User: What is the target, and where is the nanobody modelled to sit?

Target sequence: GLPSSYEDIVLFTKTLEEILADKLEAFACSTHIRYRDIWDMQWLMRRPTIDLEEACVLRMRKEIDYNETKTFAKGVLRLRKELPQIIEGEEFTRQMKRFLPLDQFDRTIGRAPFRAALIENMRELYERCTASF

Starting nanobody: QVQLVESGGALVQPGGSLRLSCAASGRPVSDGNFRWYRQAPGKEREWVAYILGRDGLTLYEDSVKGRFTISRDDARNTVYLQMNSLKPEDTAVYYCAARYKIIDYIEDYWGQGTQVTVSS

Backbone model:
Amino acid sequence: GLPSSYEDIVLFTKTLEEILADKLEAFACSTHIRYRDIWDMQWLMRRPTIDLEEACVLRMRKEIDYNETKTFAKGVLRLRKELPQIIEGEEFTRQMKRFLPLDQFDRTIGRAPFRAALIENMRELYERCTASF
Amino acid sequence: QVQLVESGGALVQPGGSLRLSCAASGRPVSDGNFRWYRQAPGKEREWVAYILGRDGLTLYEDSVKGRFTISRDDARNTVYLQMNSLKPEDTAVYYCAARYKIIDYIEDYWGQGTQVTVSS
């Protein structure tokens, strides 16, 4: 499936934690909604050996390397408010129906409990990755 | 399987220095991600510093940046926290923690803690 193909390509260049760190940064800081990244992040978060703490540390290093410590935090505040609207929105549904096989969509994004958990899990991860402790 | 033993905690005057040690057994320190946390009385445990196993990347909580240094000695299988310019607000029990990635799961280990007291 799509995750397997994507995973194979990325394993030649980056770890799962590096990929998740990049996606966390890009999604929070982008001026456009990156709908496919929502799916990718939820998939990565569910890998049995994913170290979410390491992903957060790698994301924080990017802020240090770019000397841009405030952009991500502002994005997270915006997302806390906007994530429910994005994930429950018609455009997200349309994009995911086009992206995923129908049976996979029906078992995941098509289900209200799945979307509710996705909203909460993403909010929690972003808050963990923003805290200066 | 893995044991972590912290040591080096003491009573010290403000402005002083201490070096904490986290001696690991069971697995190489270079294979794990190591962290120091601290917990002051009546407060939640908070992160202090990280050292990542794969490349030695270090990261610090803002209030200790420039004063504390985390490091690793692979030969002695020990992680250190050098604490300089200590302040009363640094008073806490300091905990070492290690995370190892295994083929099918993550192992997370914690030490028992060592007391640091900064007081005049």

Expert: The target is a Gordonibacter protein of the AbiEii/AbiGii nucleotidyl transferase toxin family. Its site spans helices and loops, with acidic Glu17, Glu18, Asp51, Glu53 and Glu54 alongside hydrophobic Val57, Leu58, Met60 and Phe133. Numbering is sequential along each chain. All structures and changes in binding here are predictions, not measurements.

User: Taking the best design so far as each mutant's parent, is R35N with I106T an improvement or a regression?

Expert: A large predicted regression. In the parent, framework Arg35 forms a salt bridge with target Glu53, and CDR3 Ile106 rests against target Thr49, Ile50 and Asp51. The mutant cannot be placed reliably. Losing the charge, the hydrophobic bulk or both may be responsible.

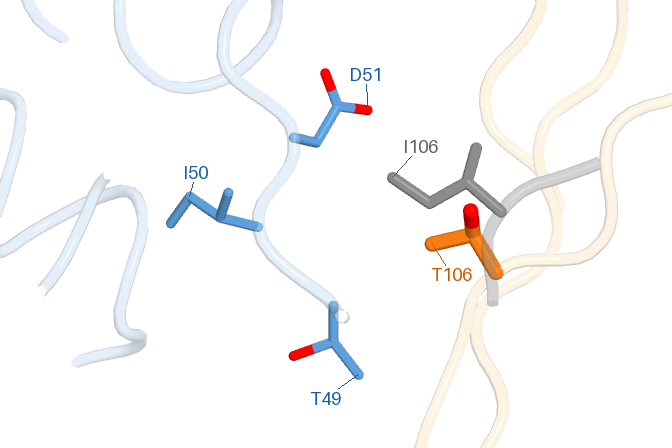
I106T beside target Thr49, Ile50 and Asp51, with the old side chain gray, the new one orange and target residues blue. The close-ups each come from a single predicted structure, whose polar contacts are dashed; some don't hold up in repeat predictions, and the text doesn't count them.

User: Do L52S, I102S and D104S reduce the binder's hold?

Expert: Yes, the predicted hold is much reduced. The parent's CDR2 Leu52 lies against target Glu54, while its CDR3 Ile102 and Asp104 only graze the loop around target Thr49. No dependable pose emerges. Lost leucine packing is a plausible cause, but the substitutions are not separated.

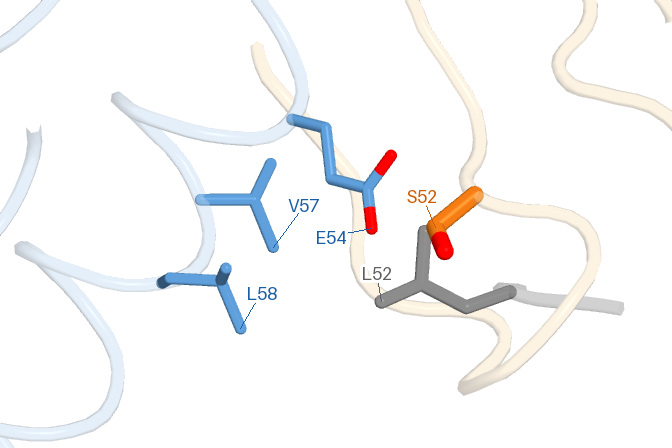
L52S with target Glu54, Val57 and Leu58.

User: What is the net effect of N33Y?

Expert: A large net loss in predicted binding. Binder Asn33, in CDR1, hydrogen-bonds to target Asp51 and Glu54. The mutant's placement is uncertain, but an aromatic ring may be too bulky to take over from the small amide.

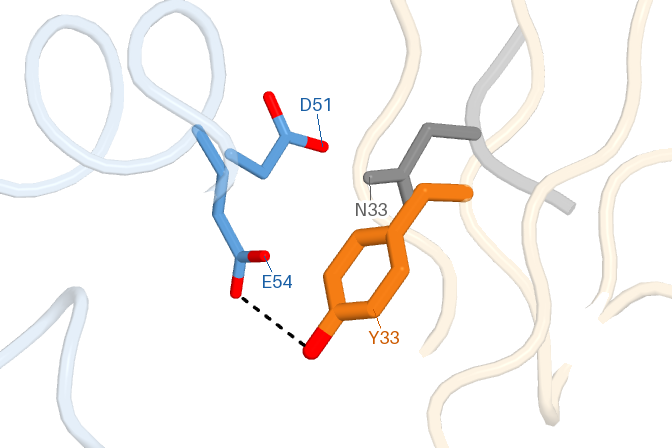
N33Y with target Asp51 and Glu54.

User: Would Y50V with Y105E count as affinity-maturing?

Expert: No, it erodes predicted affinity, so the starting design remains the parent. Its CDR2 Tyr50 leans on target Glu53 and Val57, and its CDR3 Tyr105 brushes target Thr49. With no trustworthy model of the mutant complex, neither substitution can be singled out.

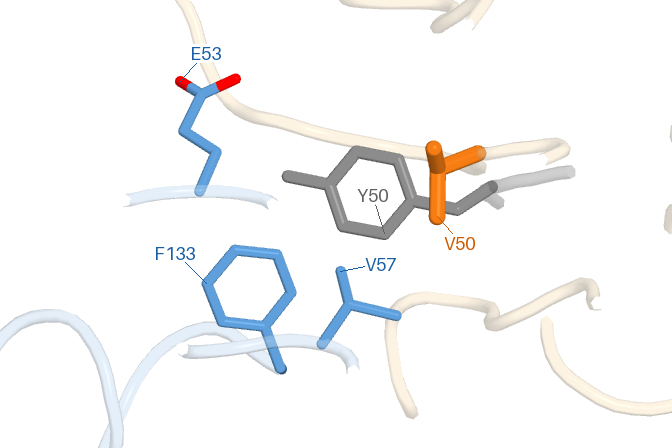
Y50V with target Glu53, Val57 and Phe133.

User: Is Y105G with I106L an improvement or a regression?

Expert: A predicted improvement, and this mutant becomes the parent. Binder Gly105 lightly touches target Pro48 and Thr49, while Leu106 sits against target Asp51, where isoleucine also reaches Thr49 and Ile50. These contacts do not explain the gain. Flexible glycine or differently branched leucine may let CDR3 settle more comfortably.

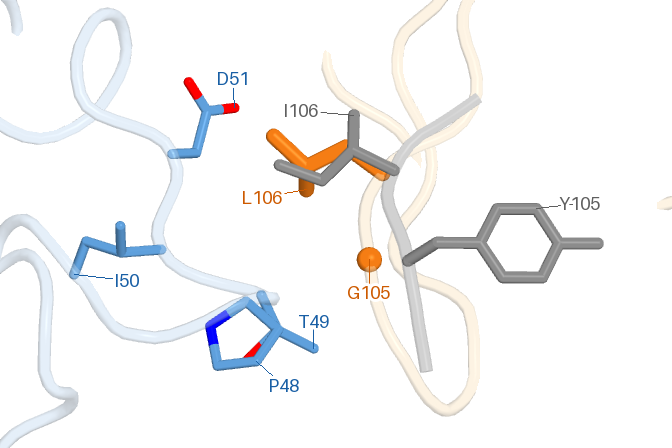
I106L and Y105G with target Pro48, Thr49, Ile50 and Asp51.

User: Does L57V loosen the binder's hold?

Expert: No, the modelled hold becomes firmer, and the substitution is kept. At this CDR2 position, both leucine and valine lie against target Arg61. Binder Asp55 now also sits near target Glu18, normally an unfavorable pairing. The shorter side chain may fit better, though the contacts offer no clear reason.

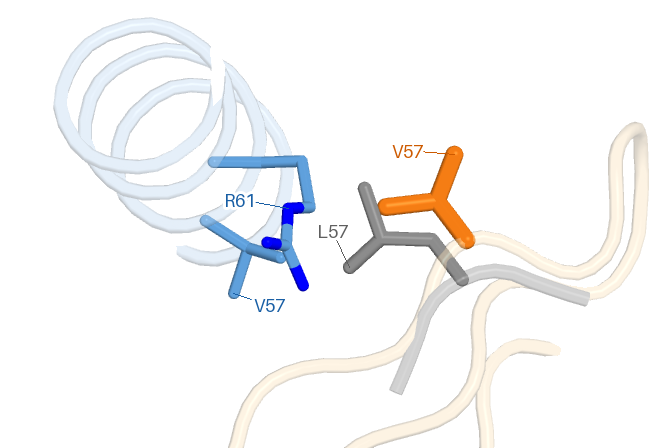
Binder L57V with target Val57 and Arg61.

User: What is the net effect of N33R?

Expert: A net loss in computed binding. Binder Arg33 replaces the hydrogen bonds to target Asp51 and Glu54 with salt bridges, and binder Lys101 gains contact with target Thr49. That looks attractive, but together with the tyrosine result it suggests that fit matters more here than complementary charge.

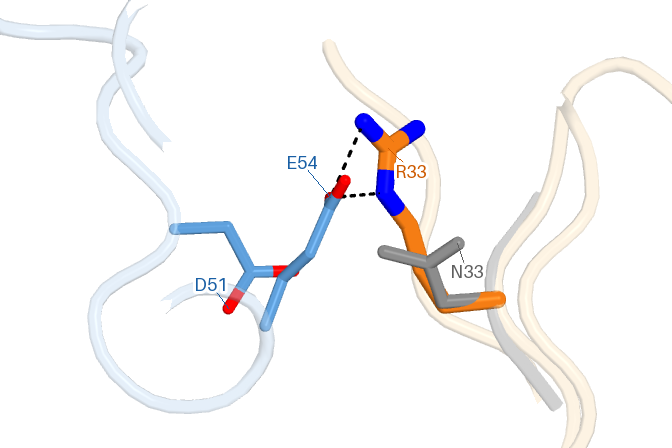
N33R with target Asp51 and Glu54.

User: Would G105Y with L106I mature affinity?

Expert: No, it sharply erodes predicted affinity. Binder residue 106 meets target Thr49 and Asp51 in both this parent and the mutant, and Tyr105 only skims Thr49. Such similar contacts leave the loss unexplained, but restoring the starting residues again shows a preference for Gly105 with Leu106.

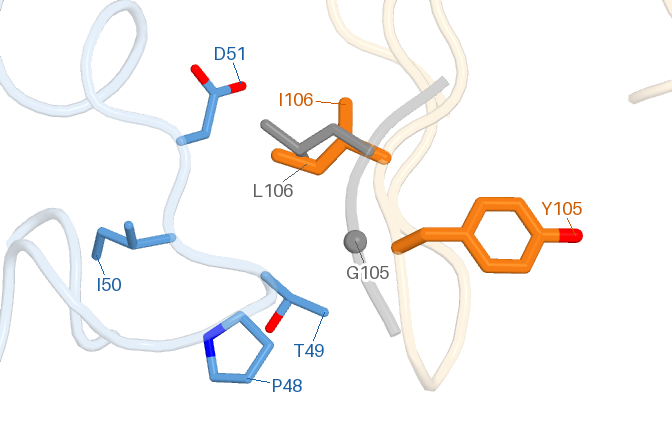
L106I and G105Y with target Pro48, Thr49, Ile50 and Asp51.

User: Is the mutant with R35L, Y50L and R99K an improvement or a regression?

Expert: A large predicted regression. The parent's Arg35 pairs with target Glu53, its CDR3 Arg99 with target Asp51 and Glu53, and its Tyr50 covers target Glu53 and Val57. The mutant finds no convincing pose. Disrupted salt bridges may contribute, since leucine is uncharged and lysine lacks arginine's broad hydrogen-bonding group, but Y50L could matter too.

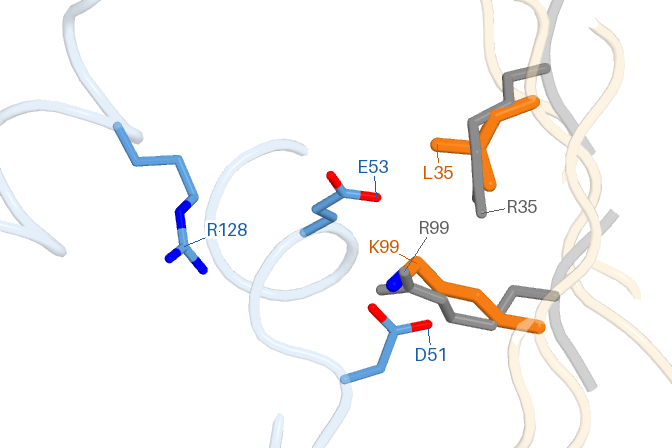
R99K and R35L with target Asp51, Glu53 and Arg128.

User: Does D55G reduce the hold?

Expert: No, the predicted hold is essentially unaffected, and the parent stays. Glycine removes a CDR2 negative charge near target Glu18 and makes no lasting contact, while binder Arg54 gains a hydrogen bond to the backbone of target Thr13. The aspartate appears dispensable.

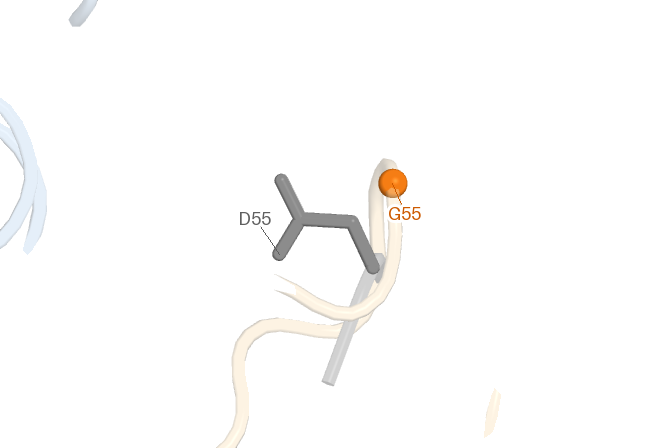
D55G, with no target residue close enough to be drawn.

User: What is the net effect of I102D with G105Y?

Expert: A net loss in predicted binding. Before and after, binder residue 102 only grazes target Thr49, and binder residue 105 grazes target Pro48 and Thr49. Losing glycine's flexibility would fit the earlier results, but adding a carboxylate near an acidic site could also hurt.

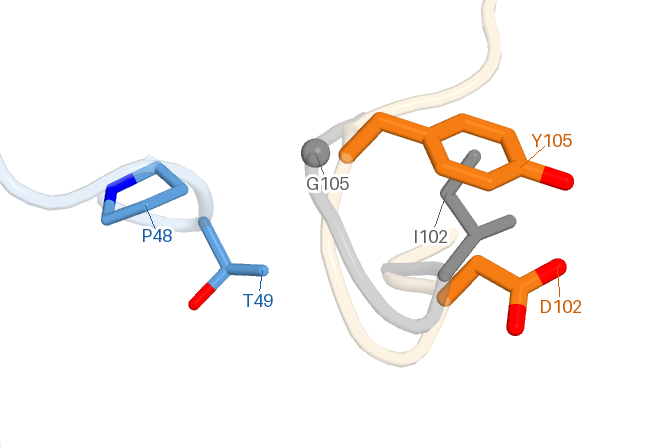
G105Y and I102D with target Pro48 and Thr49.

User: Would L52H with R54N be affinity-maturing?

Expert: No, expected affinity falls steeply. The parent's Leu52 nestles against target Glu54, Val57 and Leu58, whereas histidine keeps only Glu54, adding a hydrogen bond to it. Binder Arg54 touches target Thr15 and pairs with Glu18, and asparagine does neither. Binder Asp55 gains a salt bridge to target Arg61, but binder Thr58 loses its backbone hydrogen bond there, and binder Tyr50 leaves target Glu53. The losses across CDR2 probably outweigh the new bonds.

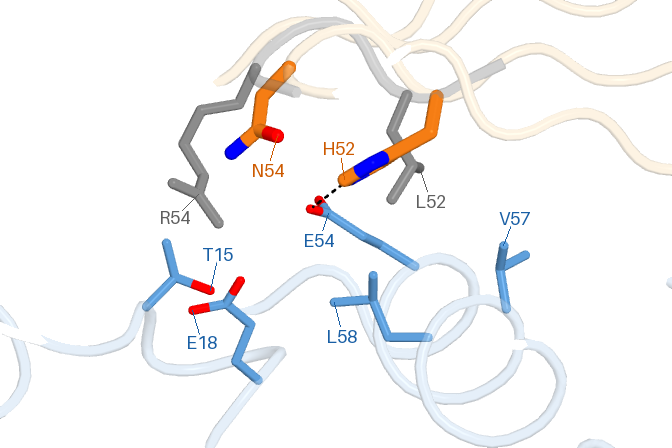
L52H and R54N with target Thr15, Glu18, Glu54, Val57 and Leu58.

User: Is combining Y50V, G53A and D55G an improvement or a regression?

Expert: A predicted improvement, and all three are carried forward. Binder Val50 keeps target Val57 and trades Glu53 for Phe133, a more natural partner for a nonpolar side chain. Binder Ala53 and Gly55 make no persistent contact, and the like-charge pairing with target Glu18 disappears. D55G alone changes little, so Y50V, G53A or the combination probably accounts for the gain. Y50V also appears in an earlier losing mutant, which shows why a group's result cannot be assigned to each member.

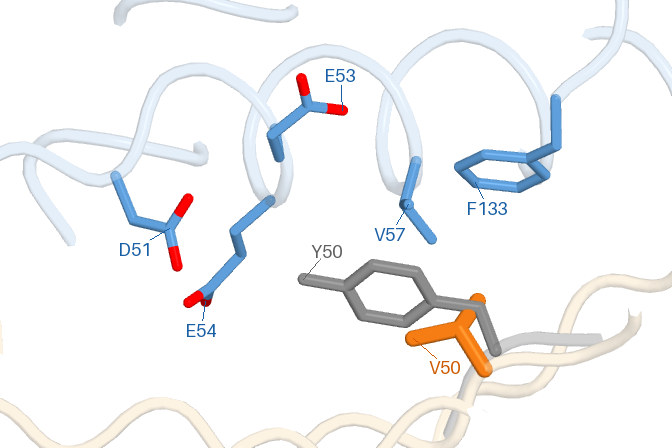
Y50V with target Asp51, Glu53, Glu54, Val57 and Phe133.

User: Does N33D weaken the hold?

Expert: Yes, the predicted hold is reduced. Binder Asp33 is about the size of asparagine, but replaces its hydrogen bonds to target Asp51 and Glu54 with a negative charge beside both. All three replacements thus suggest that this position needs a compact, neutral hydrogen-bond donor.

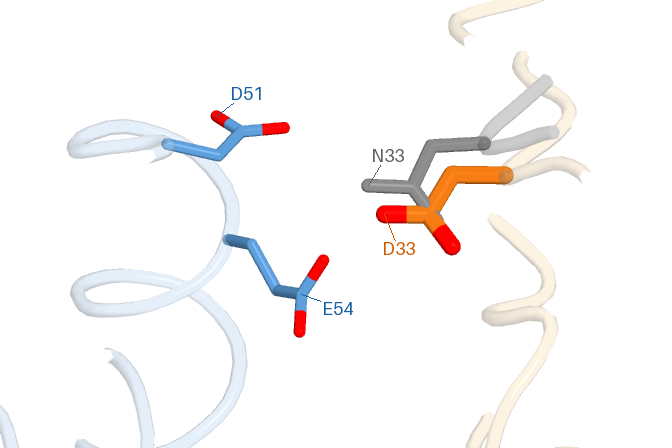
N33D with target Asp51 and Glu54.

User: What is the net effect of P28A with K101R?

Expert: No appreciable net effect is predicted, so neither is kept. Binder residue 28, in CDR1, has no stable target contact in either form. In CDR3, Arg101 retains lysine's salt bridge to target Glu17 and adds one to Glu54, with no evident benefit.

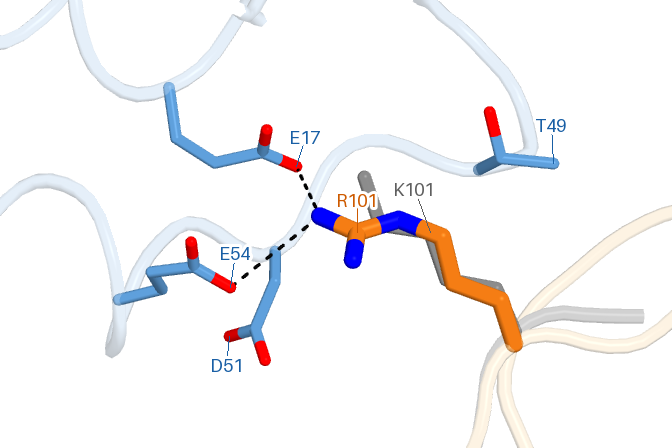
K101R with target Glu17, Thr49, Asp51 and Glu54.

User: Which design ranks best overall?

Expert: The one carrying Y50V, G53A, D55G, L57V, Y105G and I106L. It is predicted to bind far better than the start, with a confidently modelled interface.

Its sequence: QVQLVESGGALVQPGGSLRLSCAASGRPVSDGNFRWYRQAPGKEREWVAVILARGGVTLYEDSVKGRFTISRDDARNTVYLQMNSLKPEDTAVYYCAARYKIIDGLEDYWGQGTQVTVSS

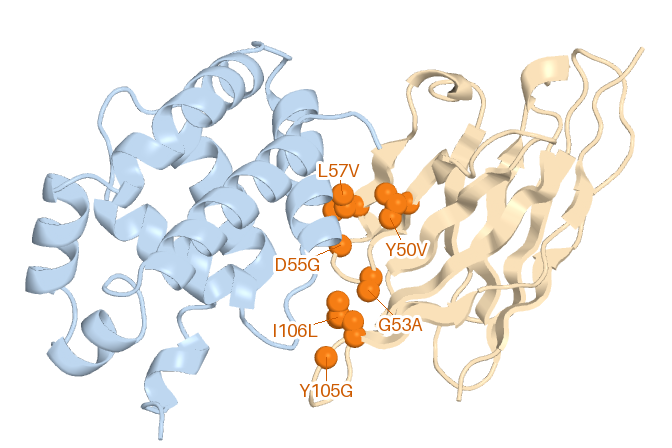
The whole final complex, with the target pale blue, the binder pale orange and side chains that differ from the start as orange spheres.

User: What does this target want from a binder?

Expert: The predictions favor positive side chains facing its acids: binder Arg54 at target Glu18, Arg99 at target Asp51, Arg35 against target Glu53, and lysine or arginine at 101 for target Glu17. At binder position 33, they prefer neutral asparagine to tyrosine, arginine or aspartate.

They also favor nonpolar cover for target Val57, Leu58, Met60 and Phe133, supplied by binder Trp47, Val50, Leu52 and Leu59, although Trp47 and Leu59 are never varied. Target Arg61 is met by a compact binder Val57 and the backbone of binder Thr58. In CDR3, Gly105 with Leu106 is the preferred pair near target Thr49 and Asp51.

They disfavor mutants that put polar residues at binder position 52, remove the interface arginines or restore Tyr105, though all of these come with other substitutions. An extra salt bridge is not enough on its own to expect tighter binding.